# Nanobody recognition of the RimM PRC barrel

The target is the PRC barrel domain of ribosome maturation factor RimM from Campylobacter concisus.

Target sequence: KDEFFQFDIIGLKVVENGEILGIVEDIQDNFANSLLYIKTDEVLIAAGKPKNFYIPYLERFIESVNLDSGEILVKGARDI

Starting nanobody, numbered sequentially along its chain: EVQLVESGGGLVQAGGSLRLSCVASGITISNNQMAWYRQPPGNERDWVATIIEDFLAYADSVKGRFTVSRDNAKNTLYLQMNSLEPEDTATYYCWDFKYNIWGQGTLVTVSS

The two are predicted to dock like this:
């Protein structure tokens, strides 16, 4: 994938169905696929989740990326 | 009842190997995001490795030495630890993202 695109999405707020899951902290890129490394939202940490988790950067998990609003909308990410 | 149970910890000399197991019951883990964490004595719990579907990720400190894997038939998550160093001494825990549950931990001690 593109270097500048990956750079542009670090820091975006991760939202699923109106719920904030966290912020994109880093991207692990390899030959086959990329993984988004998410800094877990404080509300979810208070509920017992670890400080970080992953979402695969795949069409089935990514609804949209909006750099202007600073958000990445995801789908199905909480169920894996 | 959903439960994760780790095993396989023990005392090993530096340079040695161990394989940890995390057996899940009450759920099927075949595609779940699962991870290994470790807590060195007197320290916070640190991330070690994650498996999600067939994707794998590792902390820099363990890359090339540790391998996470999953056996769907046995509903078990594994951590193969090679080239162990004293700094790897910790209680190792497995965690399931979907159900937000932790195992009880298994102690690994690596001696010089």

All structures and outcomes here come from computation, and none has been measured.

1. With I52->V and E53->D in CDR2, the nanobody scores below the starting design, which remains the template, the best design so far. The aspartate preserves the salt bridge to target R60, and the valine still meets P56. Neither shortened side chain reaches target I80, however, and that lost hydrophobic contact may explain the decline.

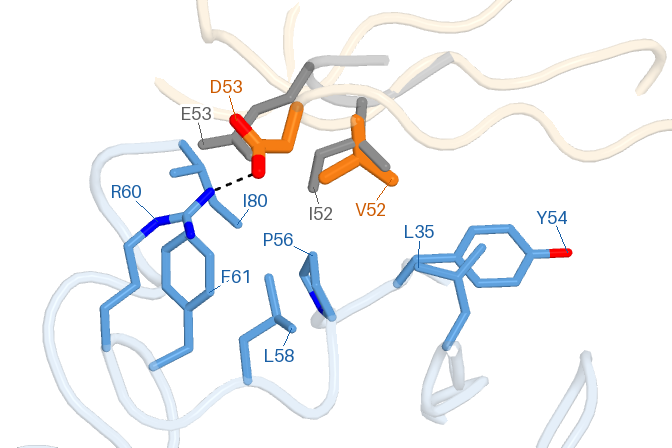
I52->V and E53->D near target P56, R60 and I80, with old side chains gray, new ones orange and target residues blue. In every panel, a dashed line is a polar contact in that particular model; the text counts only contacts that most of the models share.

2. E53->D alone scores far below the template. The glutamate lies against target I80 and pairs with R60, whereas the aspartate variant cannot be placed reliably. Contacts do not explain why this change fares worse alone than with V52.

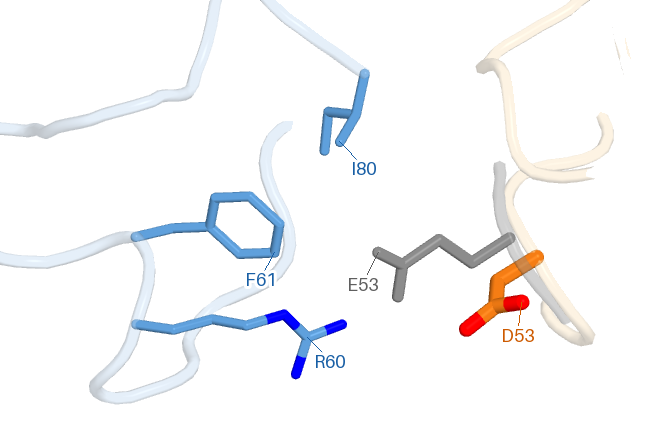
E53->D near target R60, F61 and I80.

3. Combining E53->Y with N100->D in CDR3 scores above the template. Y53 gives up the salt bridge to target R60 but rests its ring on I80. D100 exchanges a hydrogen bond to the target's A47 backbone for a salt bridge with K49. Binder Y37, in the framework, also gains hydrogen bonds to target N52. The credit cannot be divided, and both changes are carried forward.

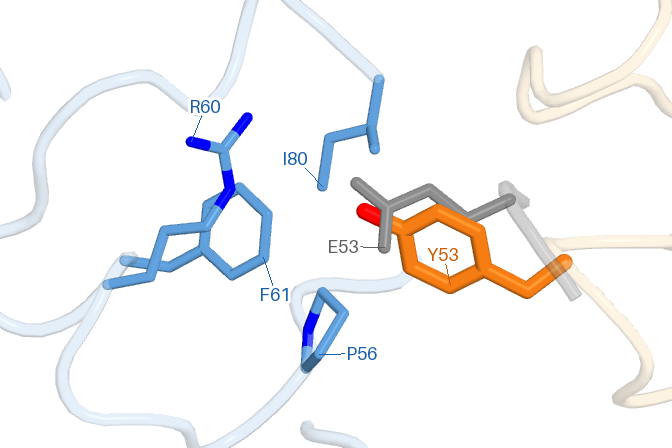
E53->Y near target R60, F61 and I80.

4. F97->Q in CDR3 scores above the template and is kept. The phenylalanine lies against target P50, N52 and F53; the glutamine instead touches R78 and hydrogen-bonds to the backbone of A77 and I80. Its amide can satisfy backbone polar groups as a phenyl ring cannot, which is the likely advantage.

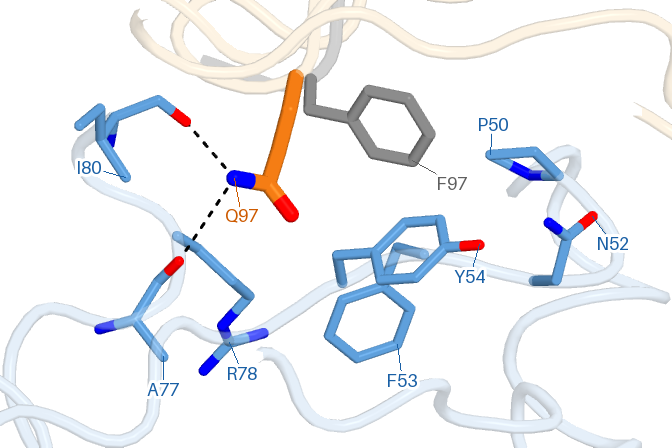
F97->Q among target F53, A77, R78 and I80.

5. The CDR2 pair T50->I and L56->F scores far below the template. T50 sits against target Y54, while L56 only grazes Q28. Added bulk might crowd this surface, but the variant has no dependable modelled position, and neither change can be singled out.

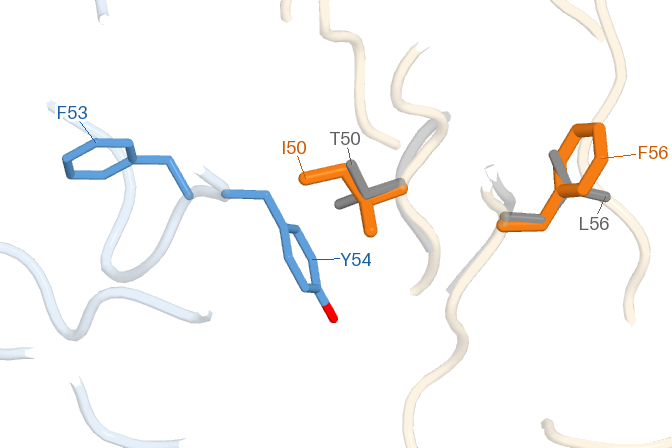
T50->I and L56->F, laid onto the template's pose, with target F53 and Y54.

6. N32->Y in CDR1, together with A57->G in CDR2, scores far below the template. Y32 makes fuller contact with target I80, but binder Q97 loses its hydrogen bond to that residue, and binder K98 leaves D79 and I80. Glycine also lacks the methyl group that meets target Y54. Either disturbance could be responsible.

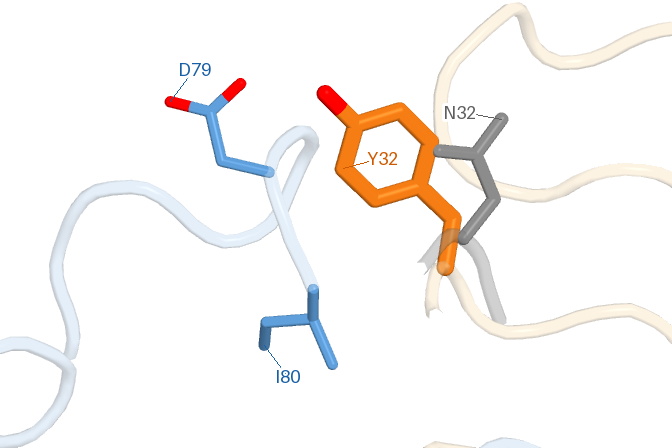
N32->Y beside target D79 and I80.

7. On its own, Q97->L scores far below the template. Leucine is close to glutamine in size but has no polar tip, and it merely brushes target A77, R78 and I80. The backbone hydrogen bonds vanish, supporting the inference that they are what makes glutamine valuable here.

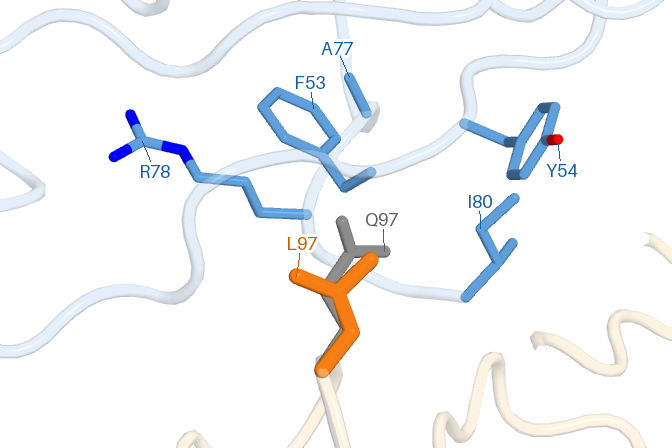
Q97->L near target A77, R78 and I80.

8. A variant carrying Q33->G in CDR1 and Q97->E scores far below the template, and its placement is uncertain. Glycine removes a side chain that touches target F53 and Y54 and hydrogen-bonds to the Y54 backbone. Glutamate, unlike glutamine, cannot donate a side-chain hydrogen bond. Both losses are plausible causes.

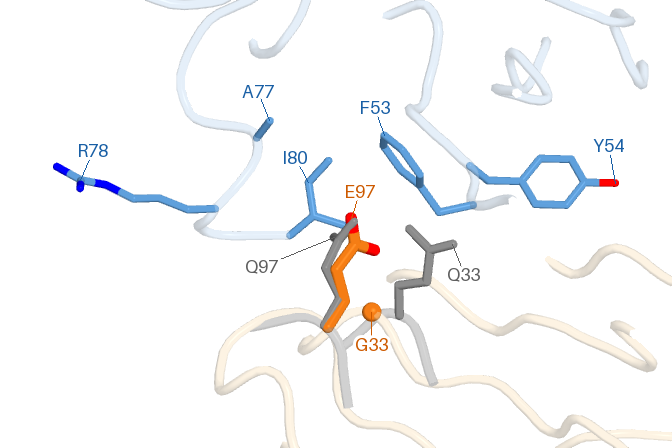
Q33->G and Q97->E near target F53, Y54, A77 and I80.

9. A57->Y scores below the template. Alanine touches only target Y54, whereas tyrosine extends to Q28 and L35 as well. The contacts do not account for the decline, and they show that a broader footprint need not improve a design.

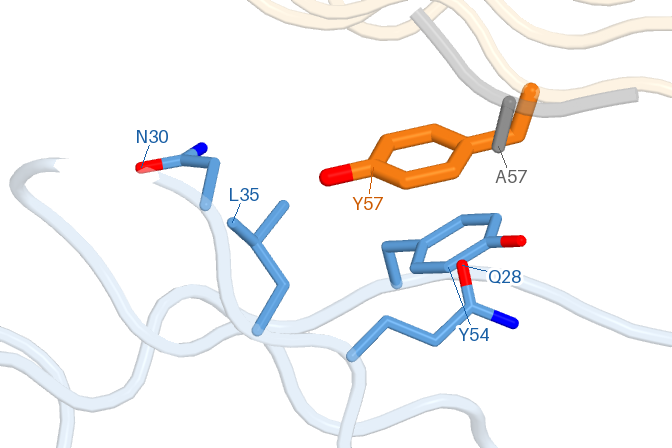
A57->Y near target Q28, L35 and Y54.

10. Y53->E with Q97->H scores far below the template. E53 restores the salt bridge to target R60. H97 keeps a hydrogen bond to the target's I80 backbone but not to A77, and binder Y37 loses its hydrogen bonds to target N52. These losses may outweigh the recovered charge pair.

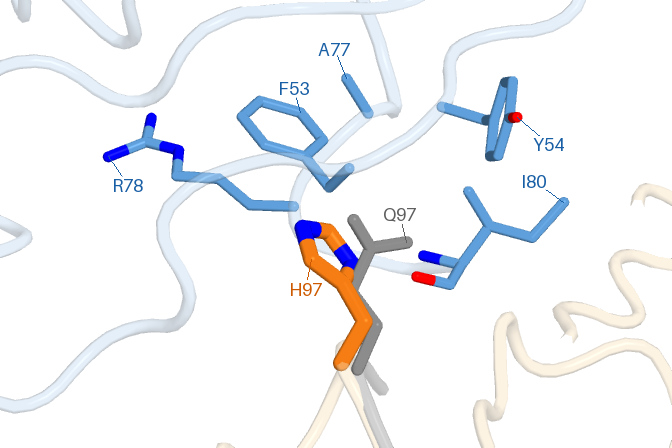
Q97->H near target F53, A77, R78 and I80.

11. With F55->L in CDR2 and D100->N, the design scores above the template, and both changes are adopted. L55 touches target N33 as well as L35, while binder I52 gains L35 and binder W47 gains Y54. N100 stays against target K49 without the salt bridge, so that pairing appears dispensable. The smaller leucine may let CDR2 settle more closely, though its effect is not isolated.

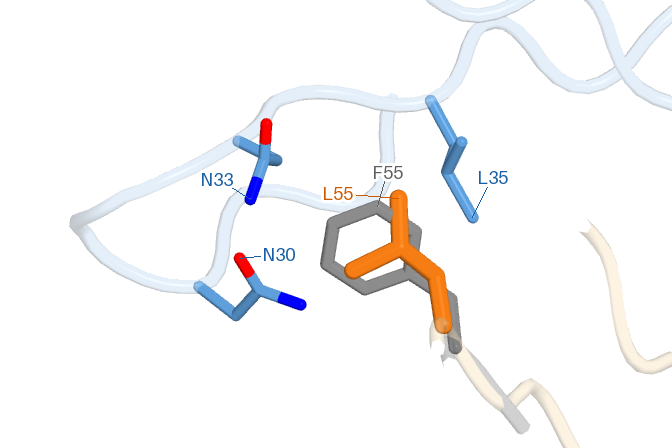
F55->L near target N30, N33 and L35.

12. Introducing N32->W and Q97->E gives a design that scores far below the template. Where N32 only skims target I80, tryptophan reaches P56, F61, A77 and R78. E97 forms a salt bridge with target K49, abandoning the A77 and I80 backbone. The large ring may take over the space that Q97 uses, and the new contacts apparently do not compensate.

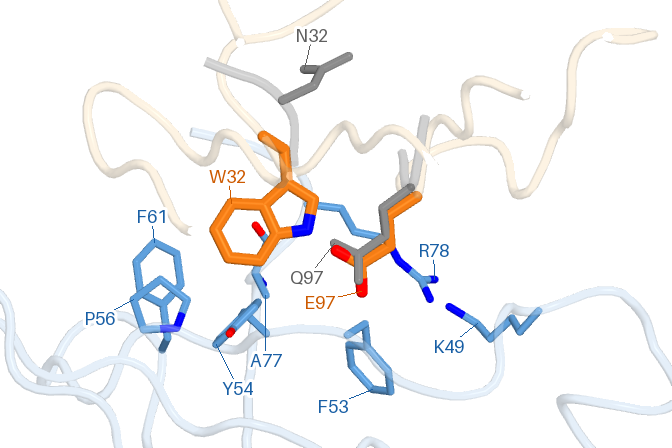
N32->W and Q97->E among target K49, P56, F61, A77 and R78.

13. I52->W plus Y53->M scores far below the template and yields no trustworthy complex. In the template, I52 nestles among target L35, P56 and I80, while Y53 contacts F61 and I80 and now hydrogen-bonds to R60. Tryptophan may be too large for its site, and methionine lacks tyrosine's ring and hydroxyl.

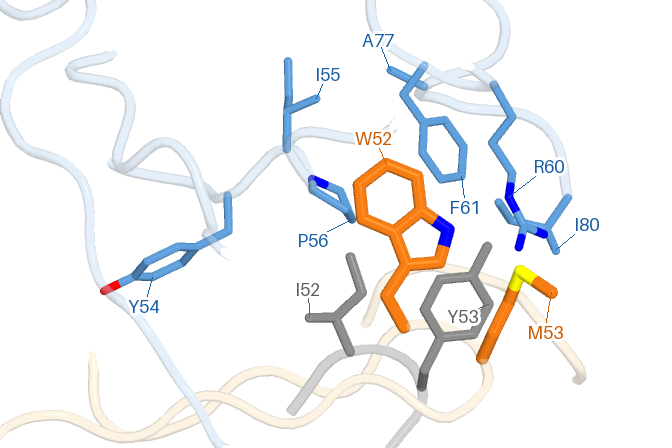
I52->W and Y53->M near target P56, R60, F61 and I80.

14. The single change I52->L scores far below the template, again without a reliable placement. Leucine matches isoleucine in size and hydrophobicity but branches one carbon farther out. The site formed by target L35, P56 and I80 therefore seems to select for shape.

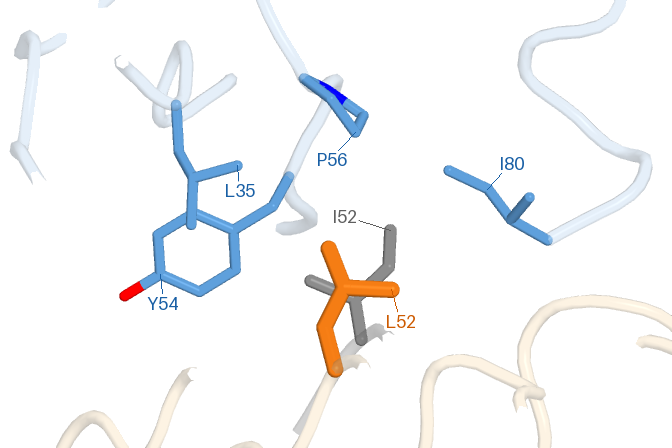
I52->L among target L35, P56 and I80.

15. N31->V in CDR1, paired with L55->F, scores below the template. V31 loses a marginal contact with target I80, while F55 keeps N33 and L35 and adds N30. The result is consistent with a preference for leucine at 55, but the changes are not separated and the contacts offer no clear cause.

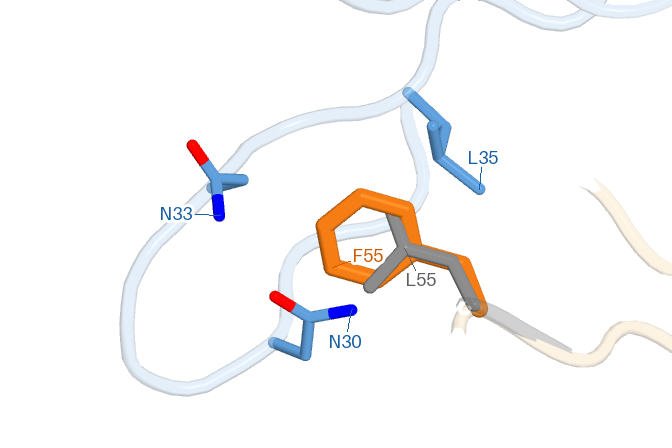
L55->F near target N30, N33 and L35.

16. K98->F and N100->L in CDR3 together score far below the template. F98 lies against target R78 and D79 instead of D79 and I80, and L100 still touches K49. Binder Q97 loses its hydrogen bonds to the target backbone, and binder Y53 leaves I80. Hydrophobic neighbours beside these charged target residues may shift Q97 out of position.

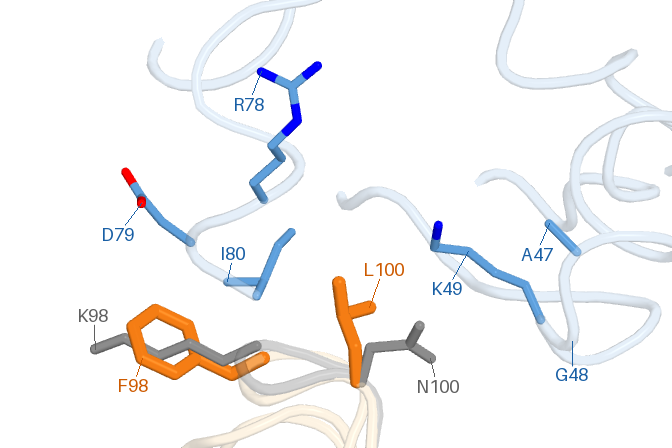
K98->F and N100->L near target K49, R78, D79 and I80.

The best design overall comes from trial 11. It carries E53->Y, F55->L and F97->Q, has its original N100 restored, and scores far above the start, with a confidently predicted interface.

Final sequence: EVQLVESGGGLVQAGGSLRLSCVASGITISNNQMAWYRQPPGNERDWVATIIYDLLAYADSVKGRFTVSRDNAKNTLYLQMNSLEPEDTATYYCWDQKYNIWGQGTLVTVSS

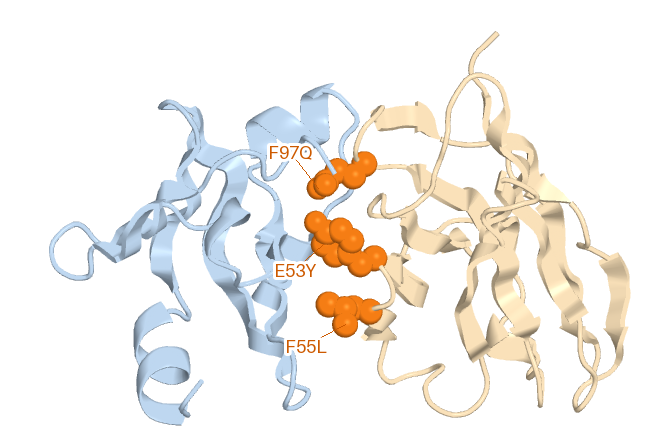
The final complex, with the target pale blue, the binder pale orange and side chains that differ from the start as orange spheres.

Against this target, the predictions favor a glutamine at binder position 97, hydrogen-bonded to the backbone of target A77 and I80. They also favor isoleucine at 52, fitted among target L35, P56 and I80. With less certainty, because these residues arrive in paired changes, they favor tyrosine at 53 against target R60, F61 and I80, and leucine at 55 against N33 and L35.

Around these positions, the preferred model retains binder Q33, W47, T50 and a small A57 on target Y54, with polar K98 and N100 flanking Q97. Binder Y37, W95 and W102 cover target P50, binder Y37 hydrogen-bonds to target N52, and binder E44 pairs with K51.

The predictions disfavor reshaping I52, shortening 53 to aspartate, enlarging 57 to tyrosine, and disturbing the hydrogen bonds of Q97, whether directly or in variants with large rings at 32 or 98. Extra contacts and new salt bridges do not make up for losing that hold on the target backbone.